# Side-chain changes in a minibinder for a response regulator receiver

The target is a response regulator receiver from Chloroflexaceae.

Target sequence: MADSDILLIEDSPSQALNFRLMLERAGYQVQVAPDGLTGWRTARTQLPRMILLDIDLPALDGFQVLSRLKRDQQTRNIPVVMLTHRDRIDSVQRALDLGANDYLFKDDVPYELLNVVSQILALSGQE

Starting binder sequence: NNGLTAEEQRQKAYKEYKENLKRLTKKYTKDVKDPDERAYIEYKPRRGLLQKLMAEIRKIKRENQ

Here is the predicted structure of the unmutated complex.
């Protein structure tokens, strides 16, 4: 079924490491994809329990990844949390319209990431 | 929906979010000098404002389906 709890799609190696360590210390199994295309392909093959998706990705941006995930029958039910910089607030409607389950500013990650993840995974575990 | 289109309702919600965030930043950081204390004080109300915006956008979508 799923080999990881969380797929993190983030192109910054230092941010990816930071987020991964926070999640792994909390007991989650994390896989990292460094770009949108790799992230989309990984989601389809690994079927993670949830996805943390950076909007600002090279090549295939985060909205394009989100759209593909939510159109694909294999992945459309995987909850997706968008990660973004605070100055991208104008994109919240687009993310929600495309099916994102939550939206989290990277500046809030130290304080809110584990709460958001725990909440999302508790809902998906109710199956 | 008070007679506004869905887009007008969304623009109102974004405007209120931006105004409240500006007030929040000014109110809670004006006299706080320690950067770590300032970040802690700001983050909880800041996340609450985002959650409120998201809830309003979802409500607008439900009411206009």
């Amino acid at each position: 079924m799923a080999d990881s709890d969380i797929l993190l799609i983030e192109d910054s190696p230092s941010q990816a490491l930071n987020f991964r360590l926070m999640l792994e210390r909390a007991g989650y199994q994390v896989q990292v994809a460094p770009d949108g295309l790799t992230g989309w392909r990984t989601a389809r093959t690994q079927l993670p329990r949830m996805i943390l998706l950076d909007i600002d990705l090279p090549a295939l941006d985060g909205f394009q990844v989100l759209s593909r995930l939510k159109r694909d029958q294999q992945t459309r039910n995987i909850p997706v949390v968008m990660l973004t910089h605070r100055d991208r607030i104008d994109s919240v409607q687009r993310a929600l319209d495309l099916g994102a389950n939550d939206y989290l500013f990277k500046d809030d990650v130290p304080y809110e990431l584990l709460n958001v993840v725990s909440q999302i995974l508790a809902l998906s575990g109710q199956e | 929906n008070n007679g506004l289109t869905a887009e007008e309702q969304r623009q109102k919600a974004y405007k209120e979010y931006k105004e409240n965030l500006k007030r929040l930043t000014k109110k809670y950081t004006k006299d706080v000098k320690d950067p770590d204390e300032r970040a802690y004080i700001e983050y909880k109300p800041r996340r609450g404002l985002l959650q409120k915006l998201m809830a309003e956008i979802r409500k607008i979508k439900r009411e206009n389906q």

All structures and binding outcomes here come from computation, and none has been measured.

## Step 1: Y43S

Binder Y43, in helix 2, rests against target Y111 and E112. The Y43S substitution reduces predicted affinity for the target. The variant has no reliably modelled position, but serine probably gives up packing that nothing else in this design replaces. The starting design remains the template, the best design so far, on which the next change is made.

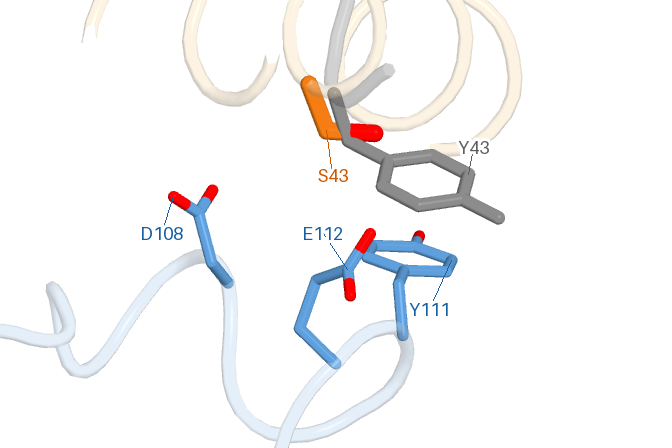
Y43S overlaid on the template's pose near target D108, Y111 and E112, with the old side chain gray, the new one orange and target residues blue. The close-ups each come from a single predicted structure, whose polar contacts are dashed; some don't hold up in repeat predictions, and the text doesn't count them.

## Step 2: M54F

Binder M54 lies against target L96 and Y103. For the M54F variant, the computed verdict is an impaired binder, and the template stays. The new contacts are uncertain. Both side chains are hydrophobic, so a rigid ring may simply fit this surface less well than flexible methionine.

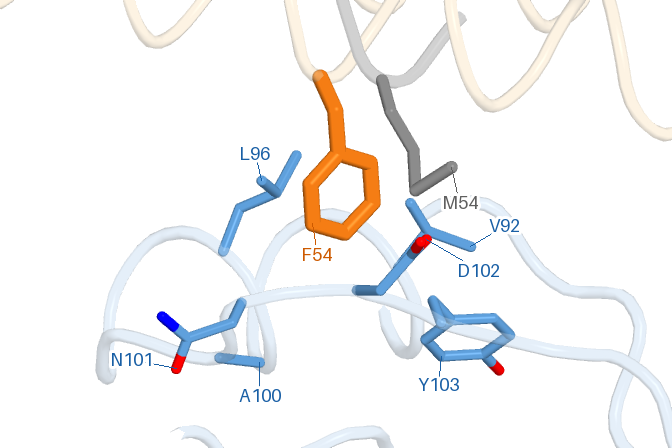
M54F with target V92, L96, A100, N101, D102 and Y103.

## Step 3: I57K

The binder is changed by I57K, where isoleucine meets V92, Q93 and L96 on a target helix. What follows for predicted binding is severe impairment, and I57 is retained. No dependable pose emerges. Lysine would bring a charge onto a largely nonpolar patch, probably at the cost of shedding water.

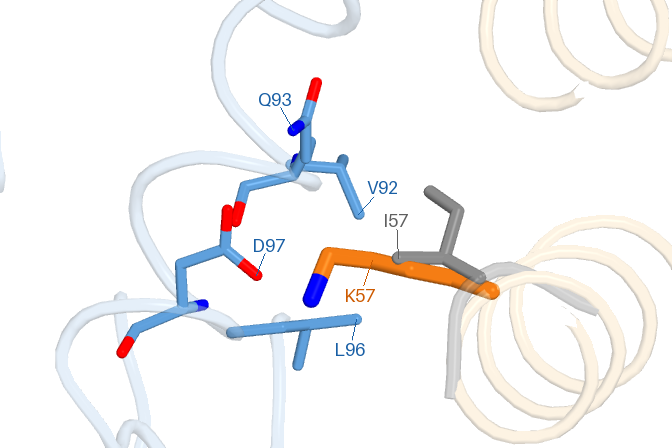
I57K overlaid on the template's pose, with target V92, Q93, L96 and D97.

## Step 4: A39K, Y43S and K52Q

Binder A39 only grazes target Y111, binder Y43 lies against target Y111 and E112, and binder K52 has no consistent partner. In terms of predicted binding, combining A39K, Y43S and K52Q is an improvement, and the variant becomes the template.

Binder K39 and S43 both contact target Y111, while binder Q52 still lacks a partner. Elsewhere on the binder, Y40 joins the packing on target Y111, K44 forms a salt bridge with target E112, and R46 reaches target F105. Because Y43S alone is unfavorable, the gain seems to need one or both of its companions. Lysine's long hydrocarbon stem plausibly suits the tyrosine ring, but its share is not isolated.

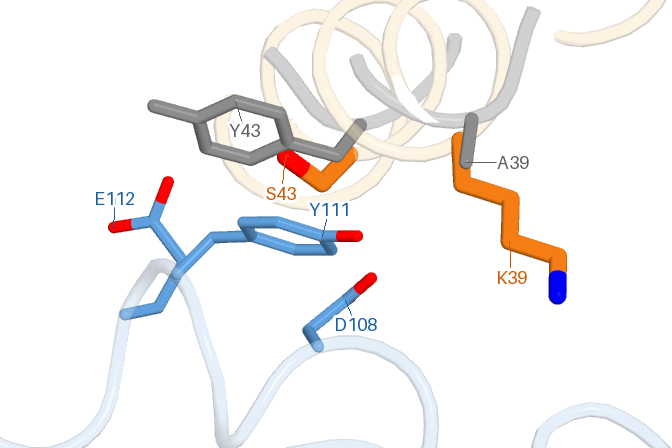
Y43S and A39K with target D108, Y111 and E112.

## Step 5: Y14N, R46V and L53I

Binder Y14, in helix 1, touches target I89 and hydrogen-bonds to the backbone of target Q93. Binder R46 contacts target F105 and pairs with target D108, while binder L53 leans on target I89. Introducing Y14N, R46V and L53I sharply lowers predicted affinity, so the template stands. The variant cannot be placed with confidence. Lost polar bonds and altered packing around target I89 could each contribute.

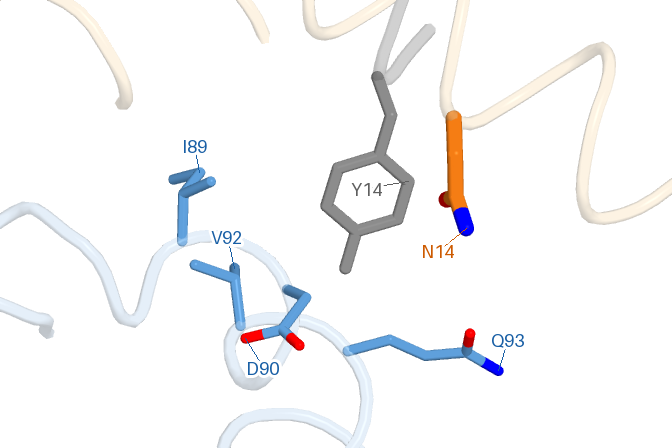
Y14N overlaid on the template's pose, with target I89, D90, V92 and Q93.

## Step 6: K61F

The K61F variant is built from the template, in which K61 just brushes target D97. It is predicted to be much the weaker binder and is set aside, with no clear bound arrangement. So faint a contact hardly explains the loss, although a positive charge near the aspartate may matter.

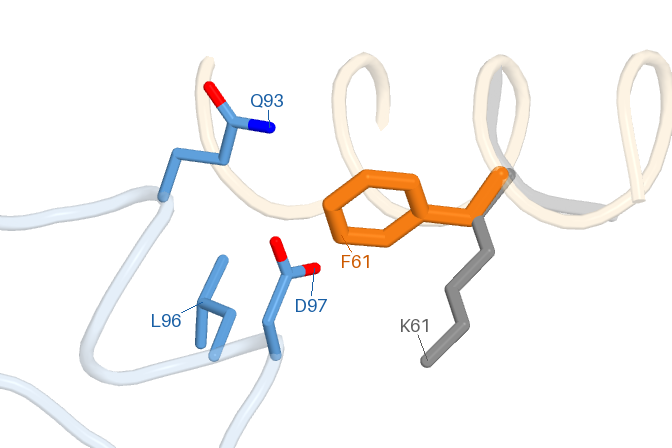
K61F overlaid on the template's pose, with target Q93, L96 and D97.

## Step 7: K44N

Binder K44 forms a salt bridge with target E112. The K44N substitution greatly reduces modelled affinity, and lysine stays. The variant's contacts are unresolved, but asparagine is shorter and uncharged, so loss of the ion pair is the likely cause.

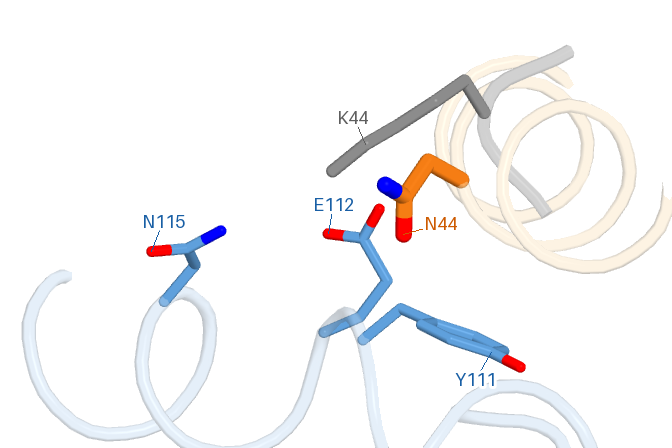
K44N overlaid on the template's pose, with target Y111, E112 and N115.

## Step 8: E7T, S43K and I57W

Binder E7 has no lasting contact, binder S43 touches target Y111, and binder I57 covers target V92, Q93 and L96. For the variant with E7T, S43K and I57W, the predicted verdict is a badly impaired binder, and it is dropped. Its placement is uncertain. Tryptophan may be too bulky for the isoleucine's site, though the other changes could share the blame.

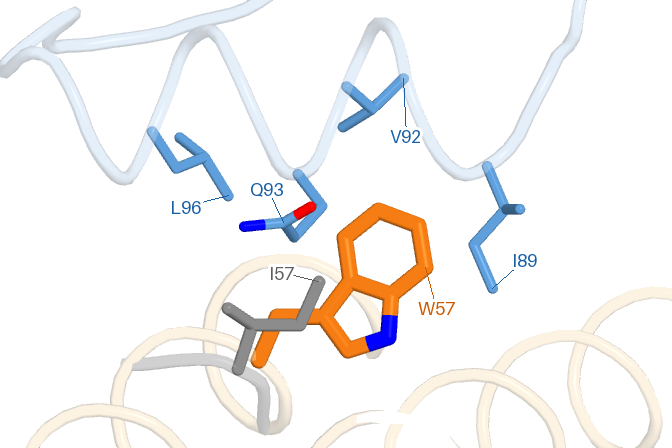
I57W with target I89, V92, Q93 and L96.

## Step 9: Y14D, K39V and S43R

The binder is changed by Y14D, K39V and S43R. Its Y14 engages target I89 and the Q93 backbone, and its K39 and S43 lie against target Y111. What follows is a large impairment in computed binding, and none of the changes is kept. No trustworthy pose is found. Aspartate could be repelled by target D90, and the other replacements may disturb the fit around target Y111.

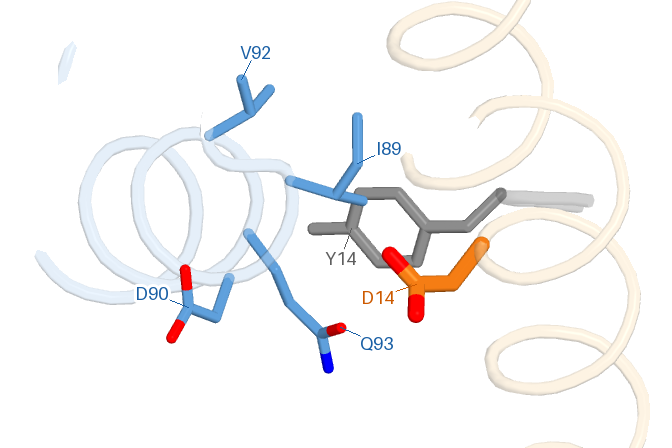
Y14D with target I89, D90, V92 and Q93.

## Step 10: Y14E

Here binder Y14, the partner of target I89 and the Q93 backbone, changes alone. In terms of predicted binding, Y14E is a major setback, and the template holds. Although the new contacts cannot be assigned, glutamate lacks both the ring and its hydroxyl and would bring negative charge near target D90. Any of these differences could account for the loss.

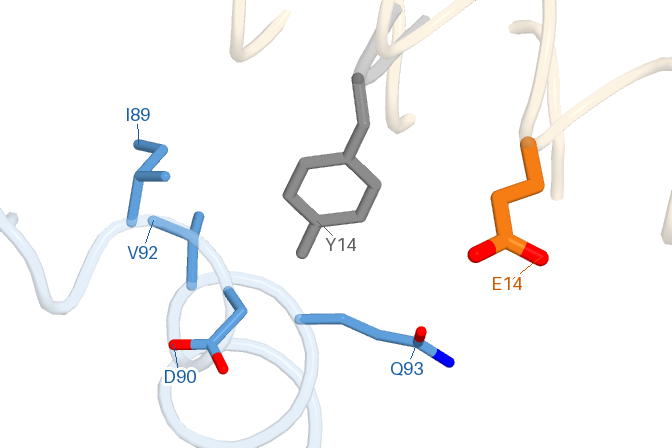
Y14E overlaid on the template's pose, with target I89, D90, V92 and Q93.

## Step 11: K18W, L50I and M54R

Binder K18 skims target I89, binder L50 sits on target Y103 and F105, and binder M54 meets target L96, D102 and Y103. Introducing K18W, L50I and M54R steeply lowers expected affinity, and the template is unchanged. The modelled complex is unreliable. Altered branching at position 50 or a charge at 54 might spoil packing on the target's strand, but the three effects cannot be separated.

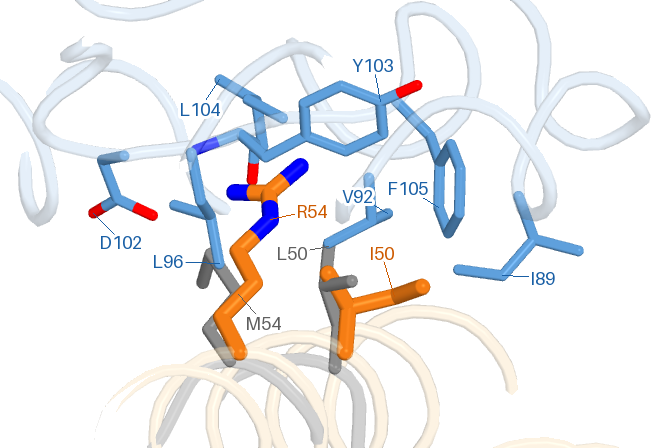
M54R and L50I overlaid on the template's pose, with target I89, V92, L96, D102, Y103, L104 and F105.

## Step 12: D36L, Q51T and I57T

Binder D36 and Q51 make glancing contact with target Y111 and Q119, respectively, while binder I57 rests on target V92, Q93 and L96. The variant built with D36L, Q51T and I57T is by far the weaker binder in the prediction and is discarded. It has no well-defined pose. Threonine's smaller, more polar side chain may cover the patch at position 57 poorly, though that change is not tested alone.

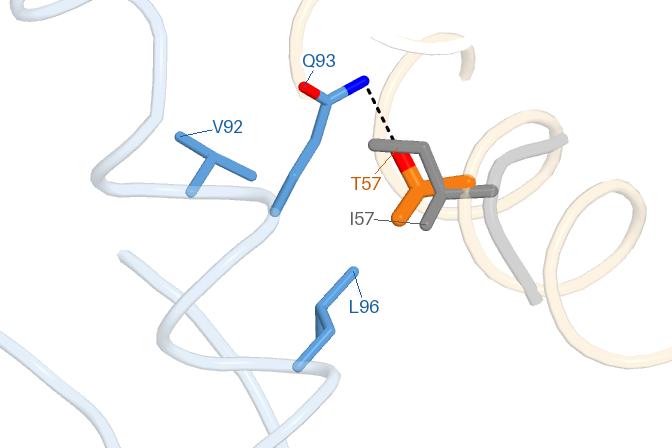
I57T with target V92, Q93 and L96.

## Step 13: R47M

Binder R47 forms a salt bridge with target D102, hydrogen-bonds to the backbone of target Y103 and lies against target E112. The R47M substitution strongly reduces predicted affinity, so arginine remains. The bound geometry is uncertain. Methionine preserves much of the reach but neither the charge nor the hydrogen-bond donors, which suggests that arginine's polar tip is what counts.

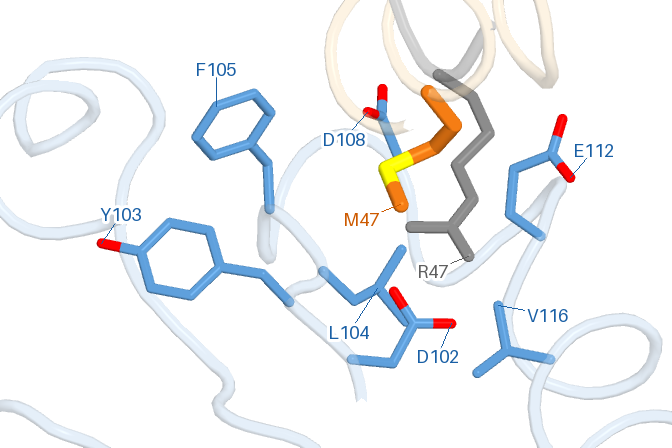
R47M overlaid on the template's pose, with target D102, Y103, L104, F105, D108, E112 and V116.

## Step 14: Q51L

The binder is changed by Q51L, at a glutamine that scarcely reaches target Q119. What follows for predicted binding is enhancement, and this variant becomes the template. Binder L51 makes only marginal contact, now with target D102, so the contacts do not explain the gain. Leucine favors helices and might help steady helix 2.

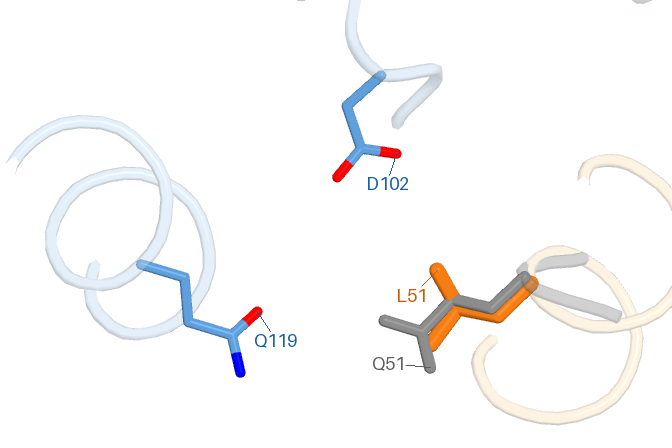
Q51L with target D102 and Q119.

## Step 15: R10S, Y14S and I57H

All three positions surround target Q93. Binder R10 touches and hydrogen-bonds to it, binder Y14 bonds to its backbone while contacting target I89 and D90, and binder I57 meets it along with target V92 and L96. In terms of modelled binding, combining R10S, Y14S and I57H falls far behind the template, which is kept. No convincing pose results. The serines are probably too short to maintain helix 1's contacts, and histidine may add to the loss.

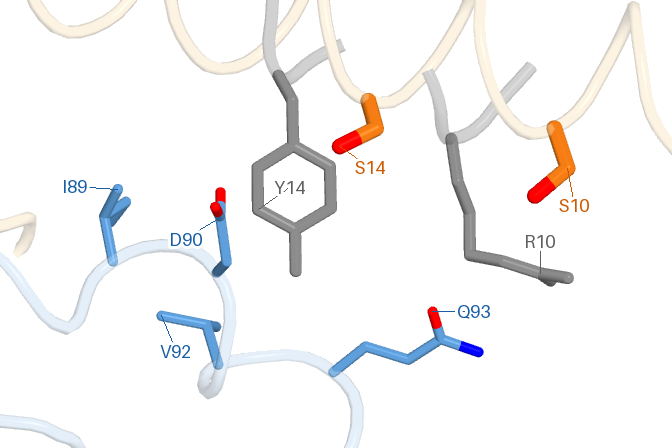
Y14S and R10S overlaid on the template's pose, with target I89, D90, V92 and Q93.

## Step 16: P45I

Binder P45 lies within helix 2 and makes no persistent contact with the target. Introducing P45I raises predicted affinity, and the change enters the template.

Binder I45 has no regular partner either, but its neighbors gain contacts. Binder S43 hydrogen-bonds to target D108, binder K44 settles against target E112, and binder R46 touches target R86. Proline lacks the backbone NH that a helix uses for hydrogen bonding, so replacing it probably lets this segment present its side chains better.

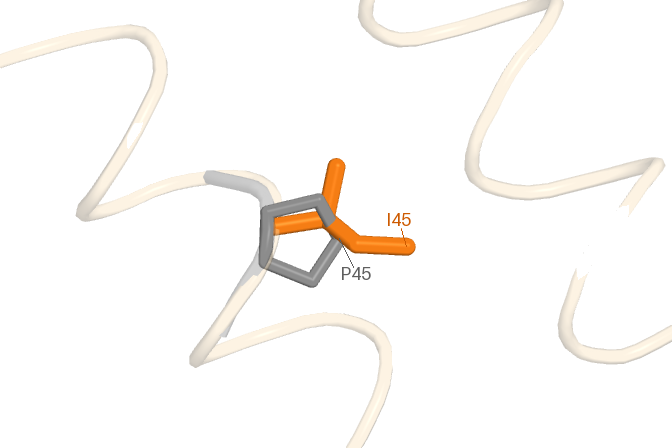
P45I, with no target residue near enough to be drawn.

## Step 17: Y17F, S43M and I57H

Binder Y17 touches target I89, binder S43 bonds to target D108 and contacts target Y111, and binder I57 covers target V92, Q93 and L96. The variant built with Y17F, S43M and I57H is predicted to be much the weaker binder and is not carried forward.

Binder F17 still meets target I89. Binder M43 lies against target D108, Y111 and E112 but lacks serine's hydrogen bond. Binder H57 keeps only target L96 from the old patch and hydrogen-bonds to target D97.

Helix 1's contacts shift too. Binder R10 leaves target Q93 for a salt bridge with target D97, an acid that binder E7 also approaches. Binder Y14 trades its packing on target I89 for a bond to that residue's backbone. The new polar contacts apparently fail to repay the lost fit, though no single change can be blamed.

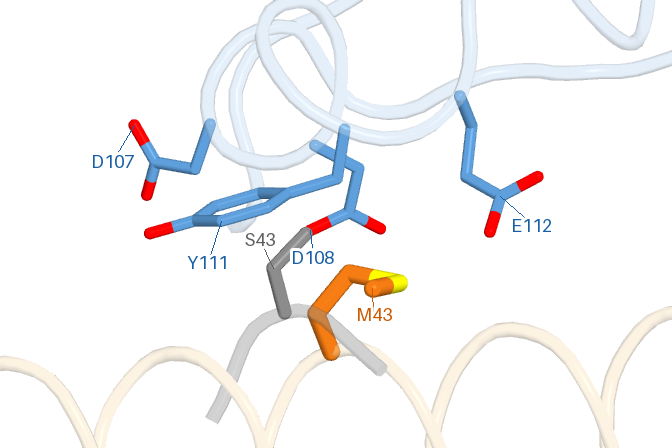
S43M with target D107, D108, Y111 and E112.

## Step 18: R47Q

Binder R47 still engages target D102, E112 and the Y103 backbone. The R47Q substitution drastically reduces computed affinity, and the template is retained. The new contacts cannot be established. Glutamine can donate hydrogen bonds but is shorter and neutral, so this result and R47M together point to a need for charge as well as reach.

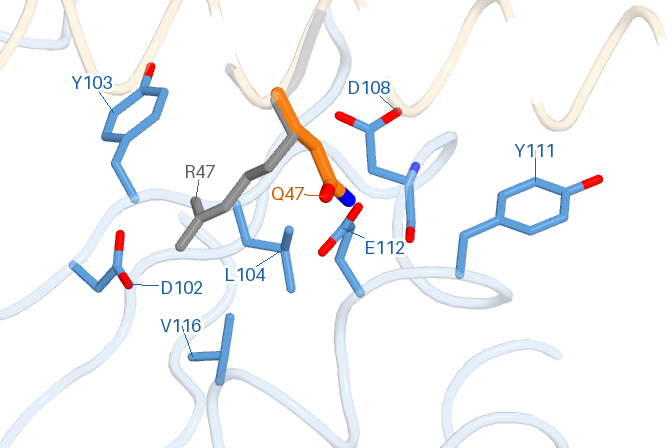
R47Q overlaid on the template's pose, with target D102, Y103, L104, D108, Y111, E112 and V116.

## The resulting design

The best design is that of step 16, which carries A39K, Y43S, P45I, Q51L and K52Q. It is predicted to bind far better than the starting design, and its interface is modelled with confidence.

Final binder sequence: NNGLTAEEQRQKAYKEYKENLKRLTKKYTKDVKDPDERKYIESKIRRGLLLQLMAEIRKIKRENQ

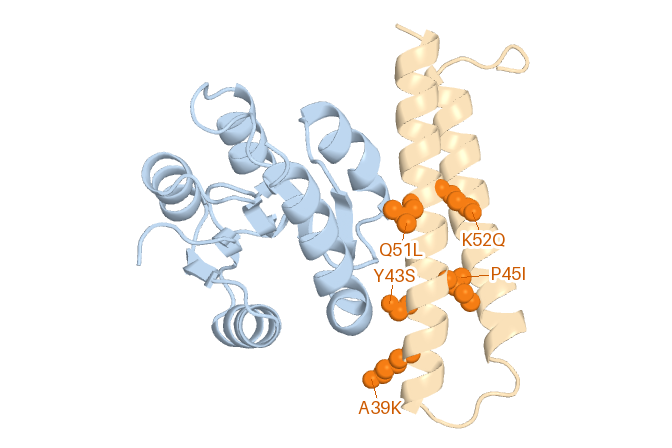
The whole final complex, with the target pale blue, the binder pale orange and side chains that differ from the start as orange spheres.

## What this target wants from a binder

The predictions favor a nonpolar stripe on binder helix 2, where L50, L53, M54 and I57 cover the target's I89, V92, L96, Y103 and F105. Flexible methionine is preferred to phenylalanine at 54, and isoleucine to lysine at 57. Tryptophan, threonine and histidine at 57 also appear only in much poorer variants, though always alongside other changes.

Around this stripe, they favor long, positive side chains facing the target's acids. Binder K44, R46, R47 and K61 pair with target E112, D108, D102 and D97, respectively, and every neutral replacement tried alone at 44, 47 or 61 is very costly. On helix 1, the favored arrangement has binder R10 on target Q93, binder Y17 on target I89, and binder Y14 spanning both. An acid at position 14 is best avoided.

Near target Y111, the predictions favor binder K39, Y40 and S43 as a group, and serine at 43 is unfavorable when introduced alone. Away from the main contacts, they favor leucine over glutamine at 51 and isoleucine over proline at 45, probably because a more regular helix holds the interface side chains in place.